# Mutations in a minibinder against the Clostridium perfringens head-tail connector protein

A helical tyrosine, one turn along from a glycine, marked the binding site on the head-tail connector protein of Clostridium perfringens. The starting design was a helical minibinder of 94 residues.

Target sequence: MKDLNIEFVKQYLKVDFPDDDLLIDTIIKGTKSYIISYTGLKKDEVDKIEELKFAALLLIEQMYSNRSALVETDKINFALTTILDMHARNNL

Starting binder sequence: SSEELQRLIAALQFFQVAFASGLIRQLRAAKGGDSEAREELFERAREKMEEFDELIEKAKEKYPEEAEEEFKEVDERYEESRREIREAREELEQ

The two are predicted to dock like this:
């Protein structure tokens, strides 16, 4: 997920204006924190798994496009949680 | 406007919940683990708290007058996270 910078994400979201830059940056950073927390992986481990970059983009798009500012994590779709569960570190 | 501010606050709150429920949980679970892995987790927690603090400050600069009350809960949760990290470190160093 190292390549998930604001310029890349804005191209993905098709946003070519600066007005939402702080919001988008906050969403990117929150998404990275969520994925690291969910999987329990180290940052360099997360950066090596391309499927987690795709999961991050799904969550970012959902948060940016959803007008409900209180989107709960339990509303994240099945595809996102399936990818995260495949790579999550389990202690049991 | 107010909608834009509320979206930004929701994104900040999402970061706080994701950080607290995940990274702080990992810190507490590291008891009995490798000391190098524990130290890496504390460094990651410190870095995330700094990153979050910068985001809060930028948000307050963008909405200085309309948002003073709106950031109260964000600030309270930030301080709670700092306390939980300190407590987790103290437990591991006993």
């Amino acid at each position: 997920m190292k390549d998930l910078n604001i310029e890349f994400v804005k191209q993905y979201l098709k946003v070519d204006f600066p007005d939402d830059d702080l919001l988008i940056d906050t969403i990117i950073k929150g998404t990275k924190s969520y994925i690291i927390s969910y999987t329990g992986l180290k940052k360099d481990e997360v950066d090596k798994i391309e499927e987690l970059k795709f999961a991050a983009l799904l969550l970012i798009e959902q948060m940016y496009s959803n007008r409900s500012a209180l989107v709960e994590t339990d509303k994240i779709n099945f595809a996102l949680t399936t990818i995260l569960d495949m790579h999550a570190r389990n202690n049991l | 406007s107010s909608e834009e501010l509320q979206r930004l606050i929701a994104a900040l709150q999402f970061f706080q919940v994701a950080f607290a429920s995940g990274l702080i949980r990992q810190l507490r679970a590291a008891k009995g683990g490798d000391s190098e892995a524990r130290e890496e987790l504390f460094e990651r927690a410190r870095e995330k708290m700094e990153e979050f603090d910068e985001l809060i400050e930028k948000a307050k600069e963008k909405y200085p007058e309309e948002a003073e009350e709106e950031f109260k809960e964000v600030d309270e949760r930030y301080e709670e996270s700092r306390r939980e990290i300190r407590e987790a470190r103290e437990e591991l160093e006993q």

In the starting model, binder helix 1 laid L8 and L12 over the patch formed by target L22, L23 and T26, F14 against target L59 and M63, F15 over the target glycine, G30, and A18 against the target tyrosine, Y34. Helix 2 added contacts around target L22, T26 and K29. All structures and effects described here were computed from models of the interface, not measured.

Each mutant was compared with the parent, meaning the best design at that point. Residues belong to the binder unless assigned to the target.

## L8M, A11T and L55F

Changing L to M at position 8, A to T at position 11 and L to F at position 55 caused a large predicted loss of affinity. In the parent, L8 and L55 both rested on target T26, and A11 lay just within reach of it. The mutant could not be placed reliably, perhaps because three larger side chains crowded the same patch.

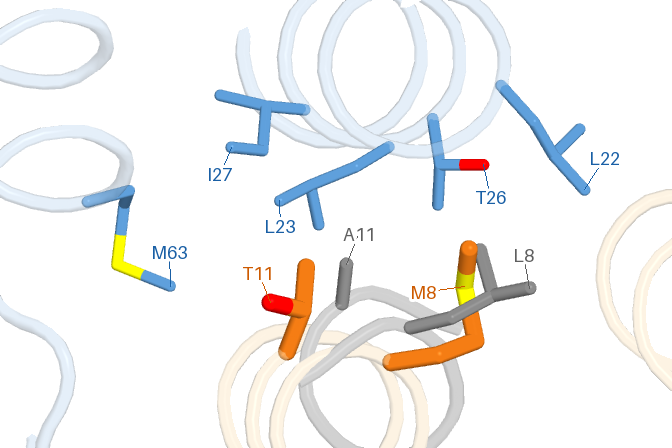
L8M and A11T near target L22, L23, T26, I27 and M63, with old side chains gray, new ones orange and target residues blue. Dashes in these pictures mark polar contacts in a single prediction; the discussion ignores those that don't recur across predictions.

## A18G, L23H and K62R

With A to G at position 18, L to H at position 23 and K to R at position 62, predicted affinity was essentially unchanged, and the parent was kept. H23 gained a hydrogen bond to target S37, but G18 gave up most of the contact with target Y34, and Q26 left target G40. R62 reproduced the lysine's contacts. The gains and losses may have cancelled.

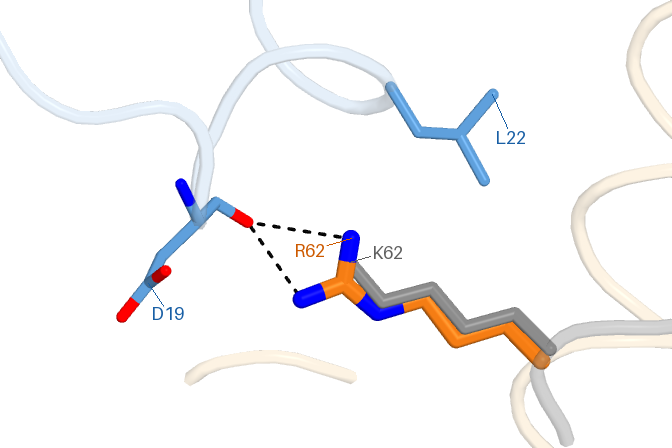
K62R beside target D19 and L22.

## Q16I, F19I and S81V

The mutant carrying Q to I at position 16, F to I at position 19 and S to V at position 81 outperformed the parent in silico and replaced it. Positions 16 and 81 made no lasting target contact, and I19 only grazed target S33, much as F19 had. R44 even lost a hydrogen bond to the backbone of target L41, so the contacts did not explain the gain.

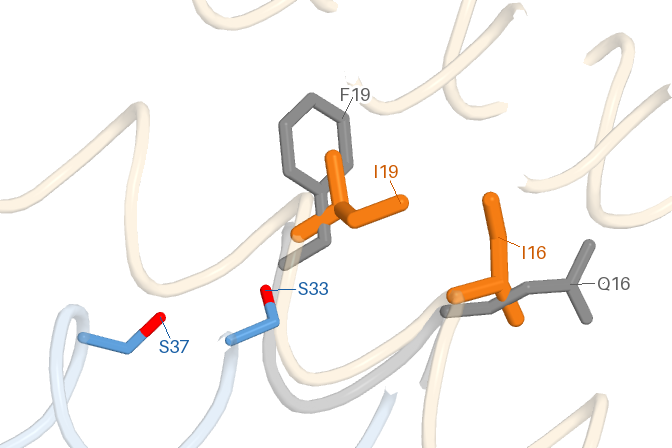
F19I and Q16I with target S33 and S37.

## A11P, R25E and K58Q

Mutating A to P at position 11, R to E at position 25 and K to Q at position 58 sharply decreased predicted affinity. P11 reached more of the target than alanine had, but proline lacks the backbone NH that a helix needs and may have strained helix 1. E25 also lost the arginine's hydrogen bond to the backbone of target S37 and its contact with target Y38. Q58 stayed against target L22.

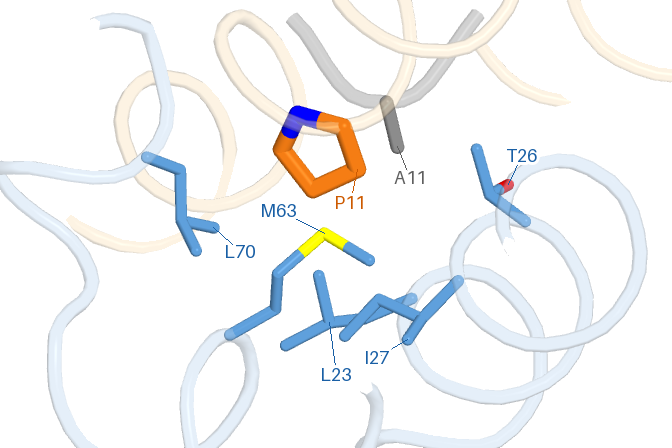
A11P among target L23, T26, I27, M63 and L70.

## A11R, A18Y and E51R

Together, A to R at position 11, A to Y at position 18 and E to R at position 51 were expected to reduce affinity greatly. The binder adopted a different pose, with position 18 moving from target S33 and Y34 to target M63, V71 and T73. Positions 11 and 51 left target T26 and K29, respectively. The original arrangement probably had little room for bulky replacements of the two alanines.

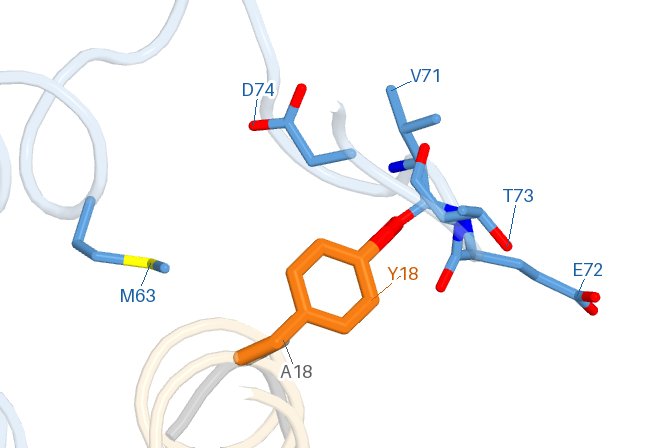
A18Y near target M63, V71 and T73, with the old binder laid onto the new pose.

## R7Y, S21L and Q26E

The combination of R to Y at position 7, S to L at position 21 and Q to E at position 26 underperformed badly in silico. R7 had lain against target L23 and hydrogen-bonded to the backbone of target Y64, whereas Y7 leaned on target N66. Positions 21 and 26 had marginal contacts at most, making the lost arginine a plausible cause, although it was not tested alone.

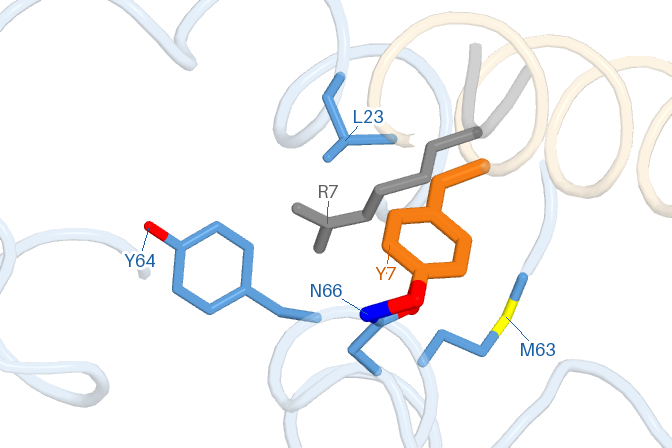
R7Y with target L23, M63, Y64 and N66.

## R7F, L8Y, G22T and R44Y

Introducing R to F at position 7, L to Y at position 8, G to T at position 22 and R to Y at position 44 produced a steep predicted loss. No dependable pose emerged. Phenylalanine could not supply the hydrogen bond of R7, and tyrosine may have fitted poorly where L8 had met target L22 and T26. G22 and R44 had only skimmed the target.

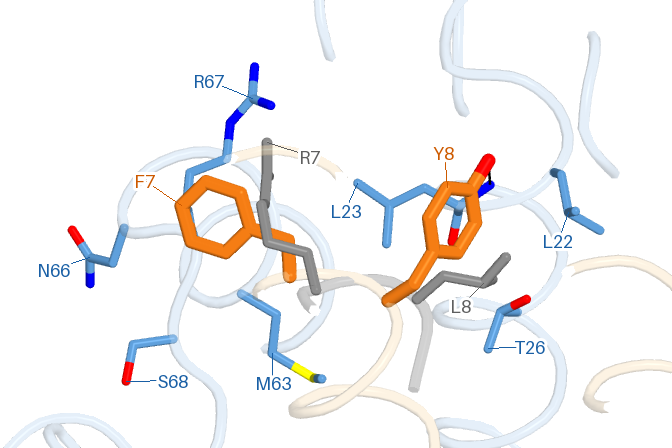
R7F and L8Y near target L22, L23, T26, M63 and N66.

## L12M, L55F and K58E

After L to M at position 12, L to F at position 55 and K to E at position 58, predicted affinity fell markedly, and the binder's placement became uncertain. The original residues had together covered target L22, T26 and K29. Both mutants containing F55 fared poorly, hinting that a ring was too bulky there, but each carried other mutations.

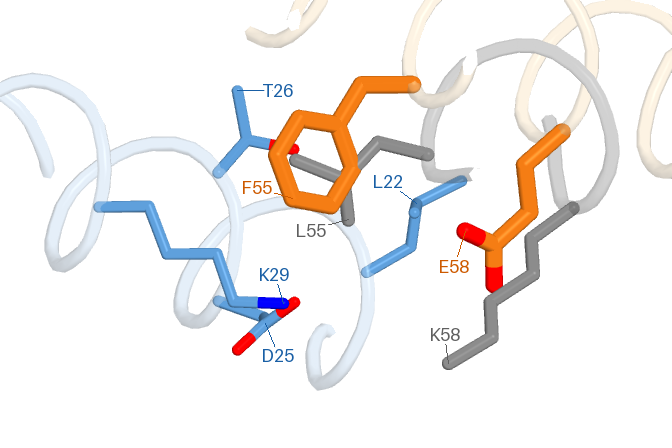
L55F and K58E with target L22, D25, T26 and K29.

## R7I and K58F

Pairing R to I at position 7 with K to F at position 58 was expected to reduce affinity severely. The model yielded no trustworthy complex. R7 and K58 had rested their long stems on target L23 and L22, respectively, yet purely hydrophobic replacements did not suffice. Loss of the hydrogen bond to target Y64 may have contributed.

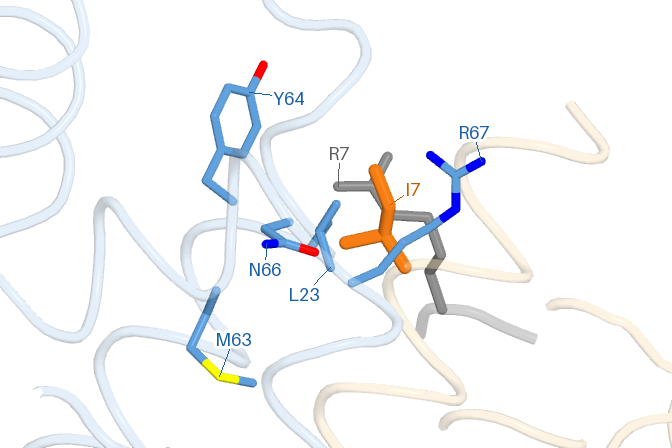
R7I near target L23, M63, Y64, N66 and R67.

## R44Q and F71L

Changing R to Q at position 44 and F to L at position 71 gave a predicted gain, and this mutant became the parent. R44 had brushed target K42 and K43, so a neutral glutamine, which made no persistent contact, may have relieved charge repulsion. Position 71 in helix 3 stayed off the interface, while E3 regained a salt bridge with target R67. The effects of the two mutations could not be separated.

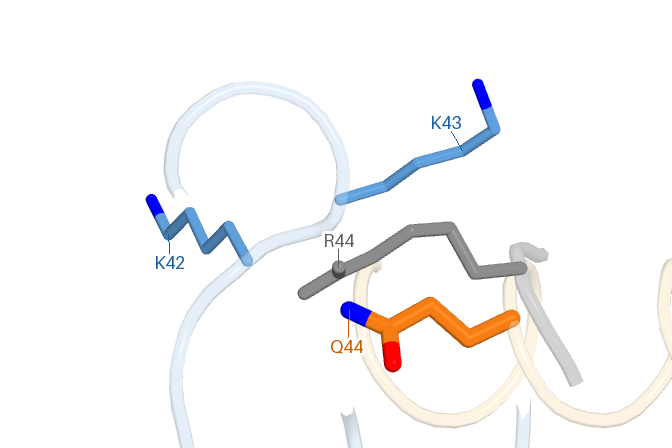
R44Q beside target K42 and K43.

## A10D, G22L, L23N and G33K

With A to D at position 10, G to L at position 22, L to N at position 23 and G to K at position 33, predicted affinity increased, and all four were carried forward. Where glycine had scarcely reached target S37, binder L22 covered target Y34, S37 and Y38, and N23 added a hydrogen bond to target S37. D10 and K33 made little or no contact.

The pose shifted, bringing F15 onto target T31 and Y34 and easing A11 away from target T26. A leucine against two aromatic rings, next to a polar partner for the serine, offered a likely explanation for the gain.

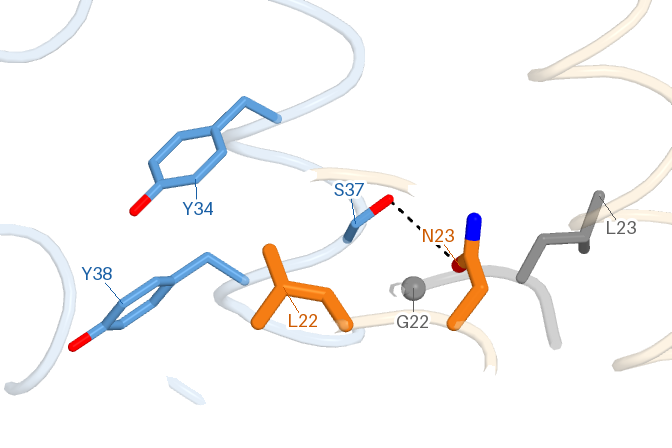
G22L and L23N with target Y34, S37 and Y38.

## A11G and F15L

The mutant with A to G at position 11 and F to L at position 15 fell far short of the parent in silico and had no reliable pose. F15 had spanned target G30, T31, Y34, L59 and M63, and leucine was probably too small to fill the space above the target glycine. A11 had made only light contacts, but glycine there may have loosened helix 1.

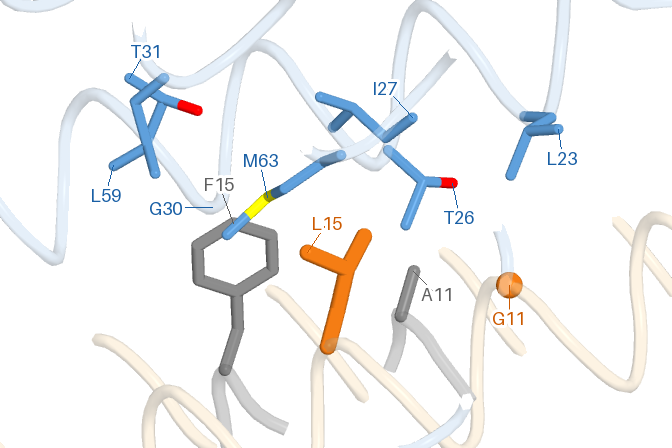
F15L and A11G near target I27, G30, T31, L59 and M63.

## I19M and K48V

Mutating I to M at position 19 and K to V at position 48 decreased predicted affinity. I19 had by then settled against target S33 and Y34, whereas M19 merely grazed target S37. V48 exchanged the lysine's hydrogen bond to target S37 for contact with target S33. New interactions, including a salt bridge from E40 to target K42, apparently did not compensate.

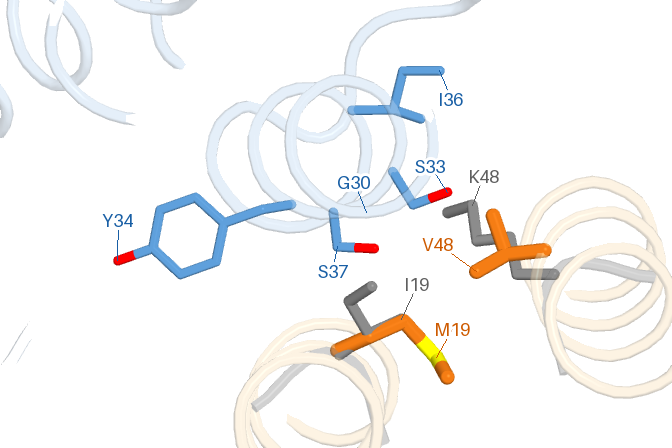
I19M and K48V with target G30, S33, Y34, I36 and S37.

## R7Q, L8D, F15L and Q26D

Combining R to Q at position 7, L to D at position 8, F to L at position 15 and Q to D at position 26 brought a heavy predicted loss, with no credible pose. All four original residues had engaged the target, Q26 through the backbone of target S37. A charge facing target L22 and L23 was probably costly, as was removing the F15 ring, but the individual shares were unknown.

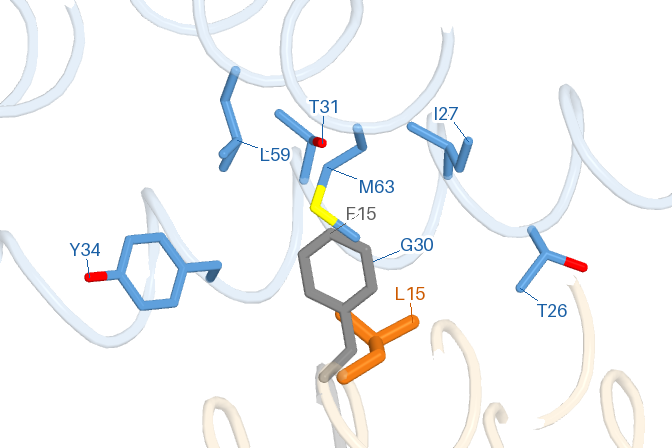
F15L near target G30, T31, Y34, L59 and M63, with the mutant laid onto the parent's pose.

## E3F, E4F and I19L

The set of E to F at position 3, E to F at position 4 and I to L at position 19 was expected to reduce affinity. F4 removed a like charge near target D20, but neither new ring found substantial contact. L19 lost the isoleucine's fit against target S33 and Y34, and F15 also left that tyrosine. As with methionine, the result suggested that side-chain shape mattered at position 19.

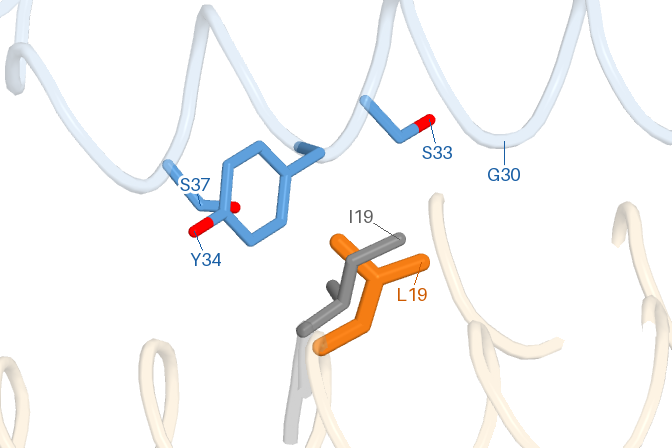
I19L beside target G30, S33, Y34 and S37.

## L41V, K48A and F52L

Changing L to V at position 41, K to A at position 48 and F to L at position 52 was expected to enhance affinity, and the mutant became the parent. A48 gave up the hydrogen bond to target S37, L52 withdrew from target G30, and position 41 remained out of contact. Elsewhere, F15 reached target I27, while Q26 and Q44 hydrogen-bonded to the backbone of target Y38 and L41, respectively. Smaller side chains on helix 2 may have let the binder seat better.

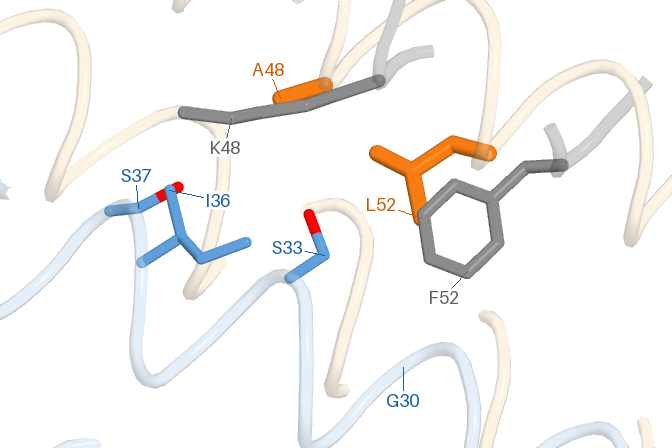
K48A and F52L with target G30, S33, I36 and S37.

## L8I and E40K

The mutant bearing L to I at position 8 and E to K at position 40 roughly matched the parent in silico and was not adopted. I8 held on to target L22 and L23 but not T26, and position 40 traded contact with target K42 for a like charge near target R89. The backbone bonds to target Y38 and L41 disappeared, possibly offset by new ones from E4 to target L22 and L23.

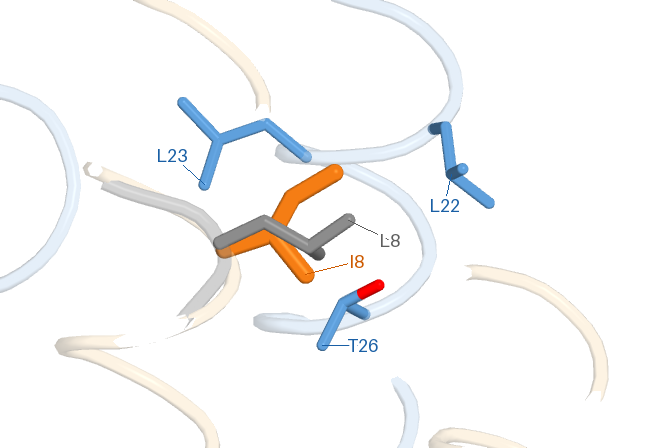
L8I beside target L22, L23 and T26.

## E4D, L8P, F14H and A18F

With E to D at position 4, L to P at position 8, F to H at position 14 and A to F at position 18, predicted affinity dropped steeply. The pose shifted, leaving D4 and P8 out of contact and detaching R7 from target L23 and Y64. H14 moved to the target's S68 to L70 stretch, and F18 spread over target G30, Y34, M63 and A69. Proline in the helix and a bulky ring at position 18 may both have displaced the binder.

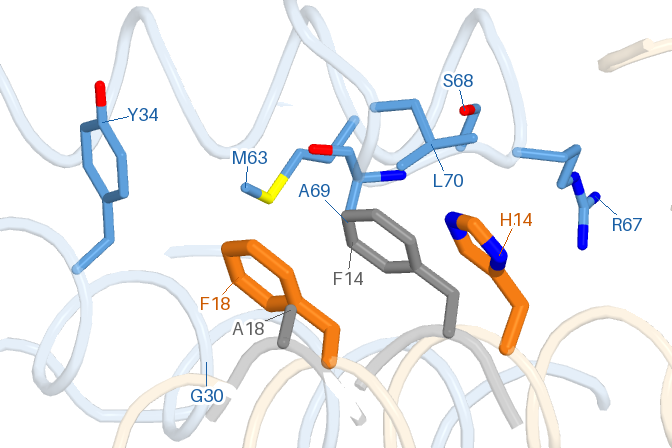
F14H and A18F near target G30, Y34, M63 and A69, with the old binder laid onto the new pose.

## The final design and what the target wants

The best design was the parent established by the mutations at positions 41, 48 and 52. It also carried D10, I16, I19, L22, N23, K33, Q44, L71 and V81. Its interface was modelled with confidence, and its predicted affinity far exceeded that of the starting design.

Final binder sequence: SSEELQRLIDALQFFIVAIASLNIRQLRAAKGKDSEAREEVFEQAREAMEELDELIEKAKEKYPEEAEEELKEVDERYEEVRREIREAREELEQ

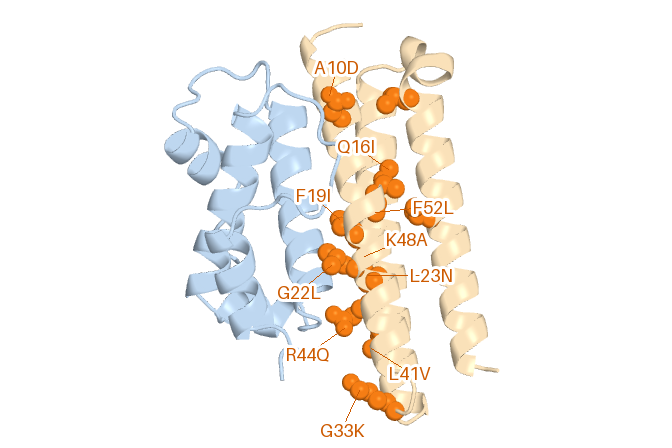
The final complex, with the target pale blue, the binder pale orange and side chains that differ from the start as orange spheres.

The predictions favored an interface carried mainly by helix 1. At one end, R7 supplied a long stem for target L23 and a hydrogen-bond donor for the backbone of target Y64, while aliphatic residues at positions 8 and 12 covered target L22, L23 and T26. In the middle, aromatic F14 met target M63 and F15 lay over target G30, flanked by small alanines at positions 11 and 18. Farther along, hydrophobic I19 and L22 lay against target Y34, and the amides N23 and Q26 bonded to target S37 and Y38. On helix 2, the favored design kept L55 against target T26 and K29, with neutral Q44 and smaller residues at positions 48 and 52.

The predictions disfavored mutants that replaced R7, shrank F15, put proline in helix 1, placed a charge at position 8, or added bulk at positions 11, 18 or 55. Because mutations always came in groups, each of these single-position preferences remained an inference.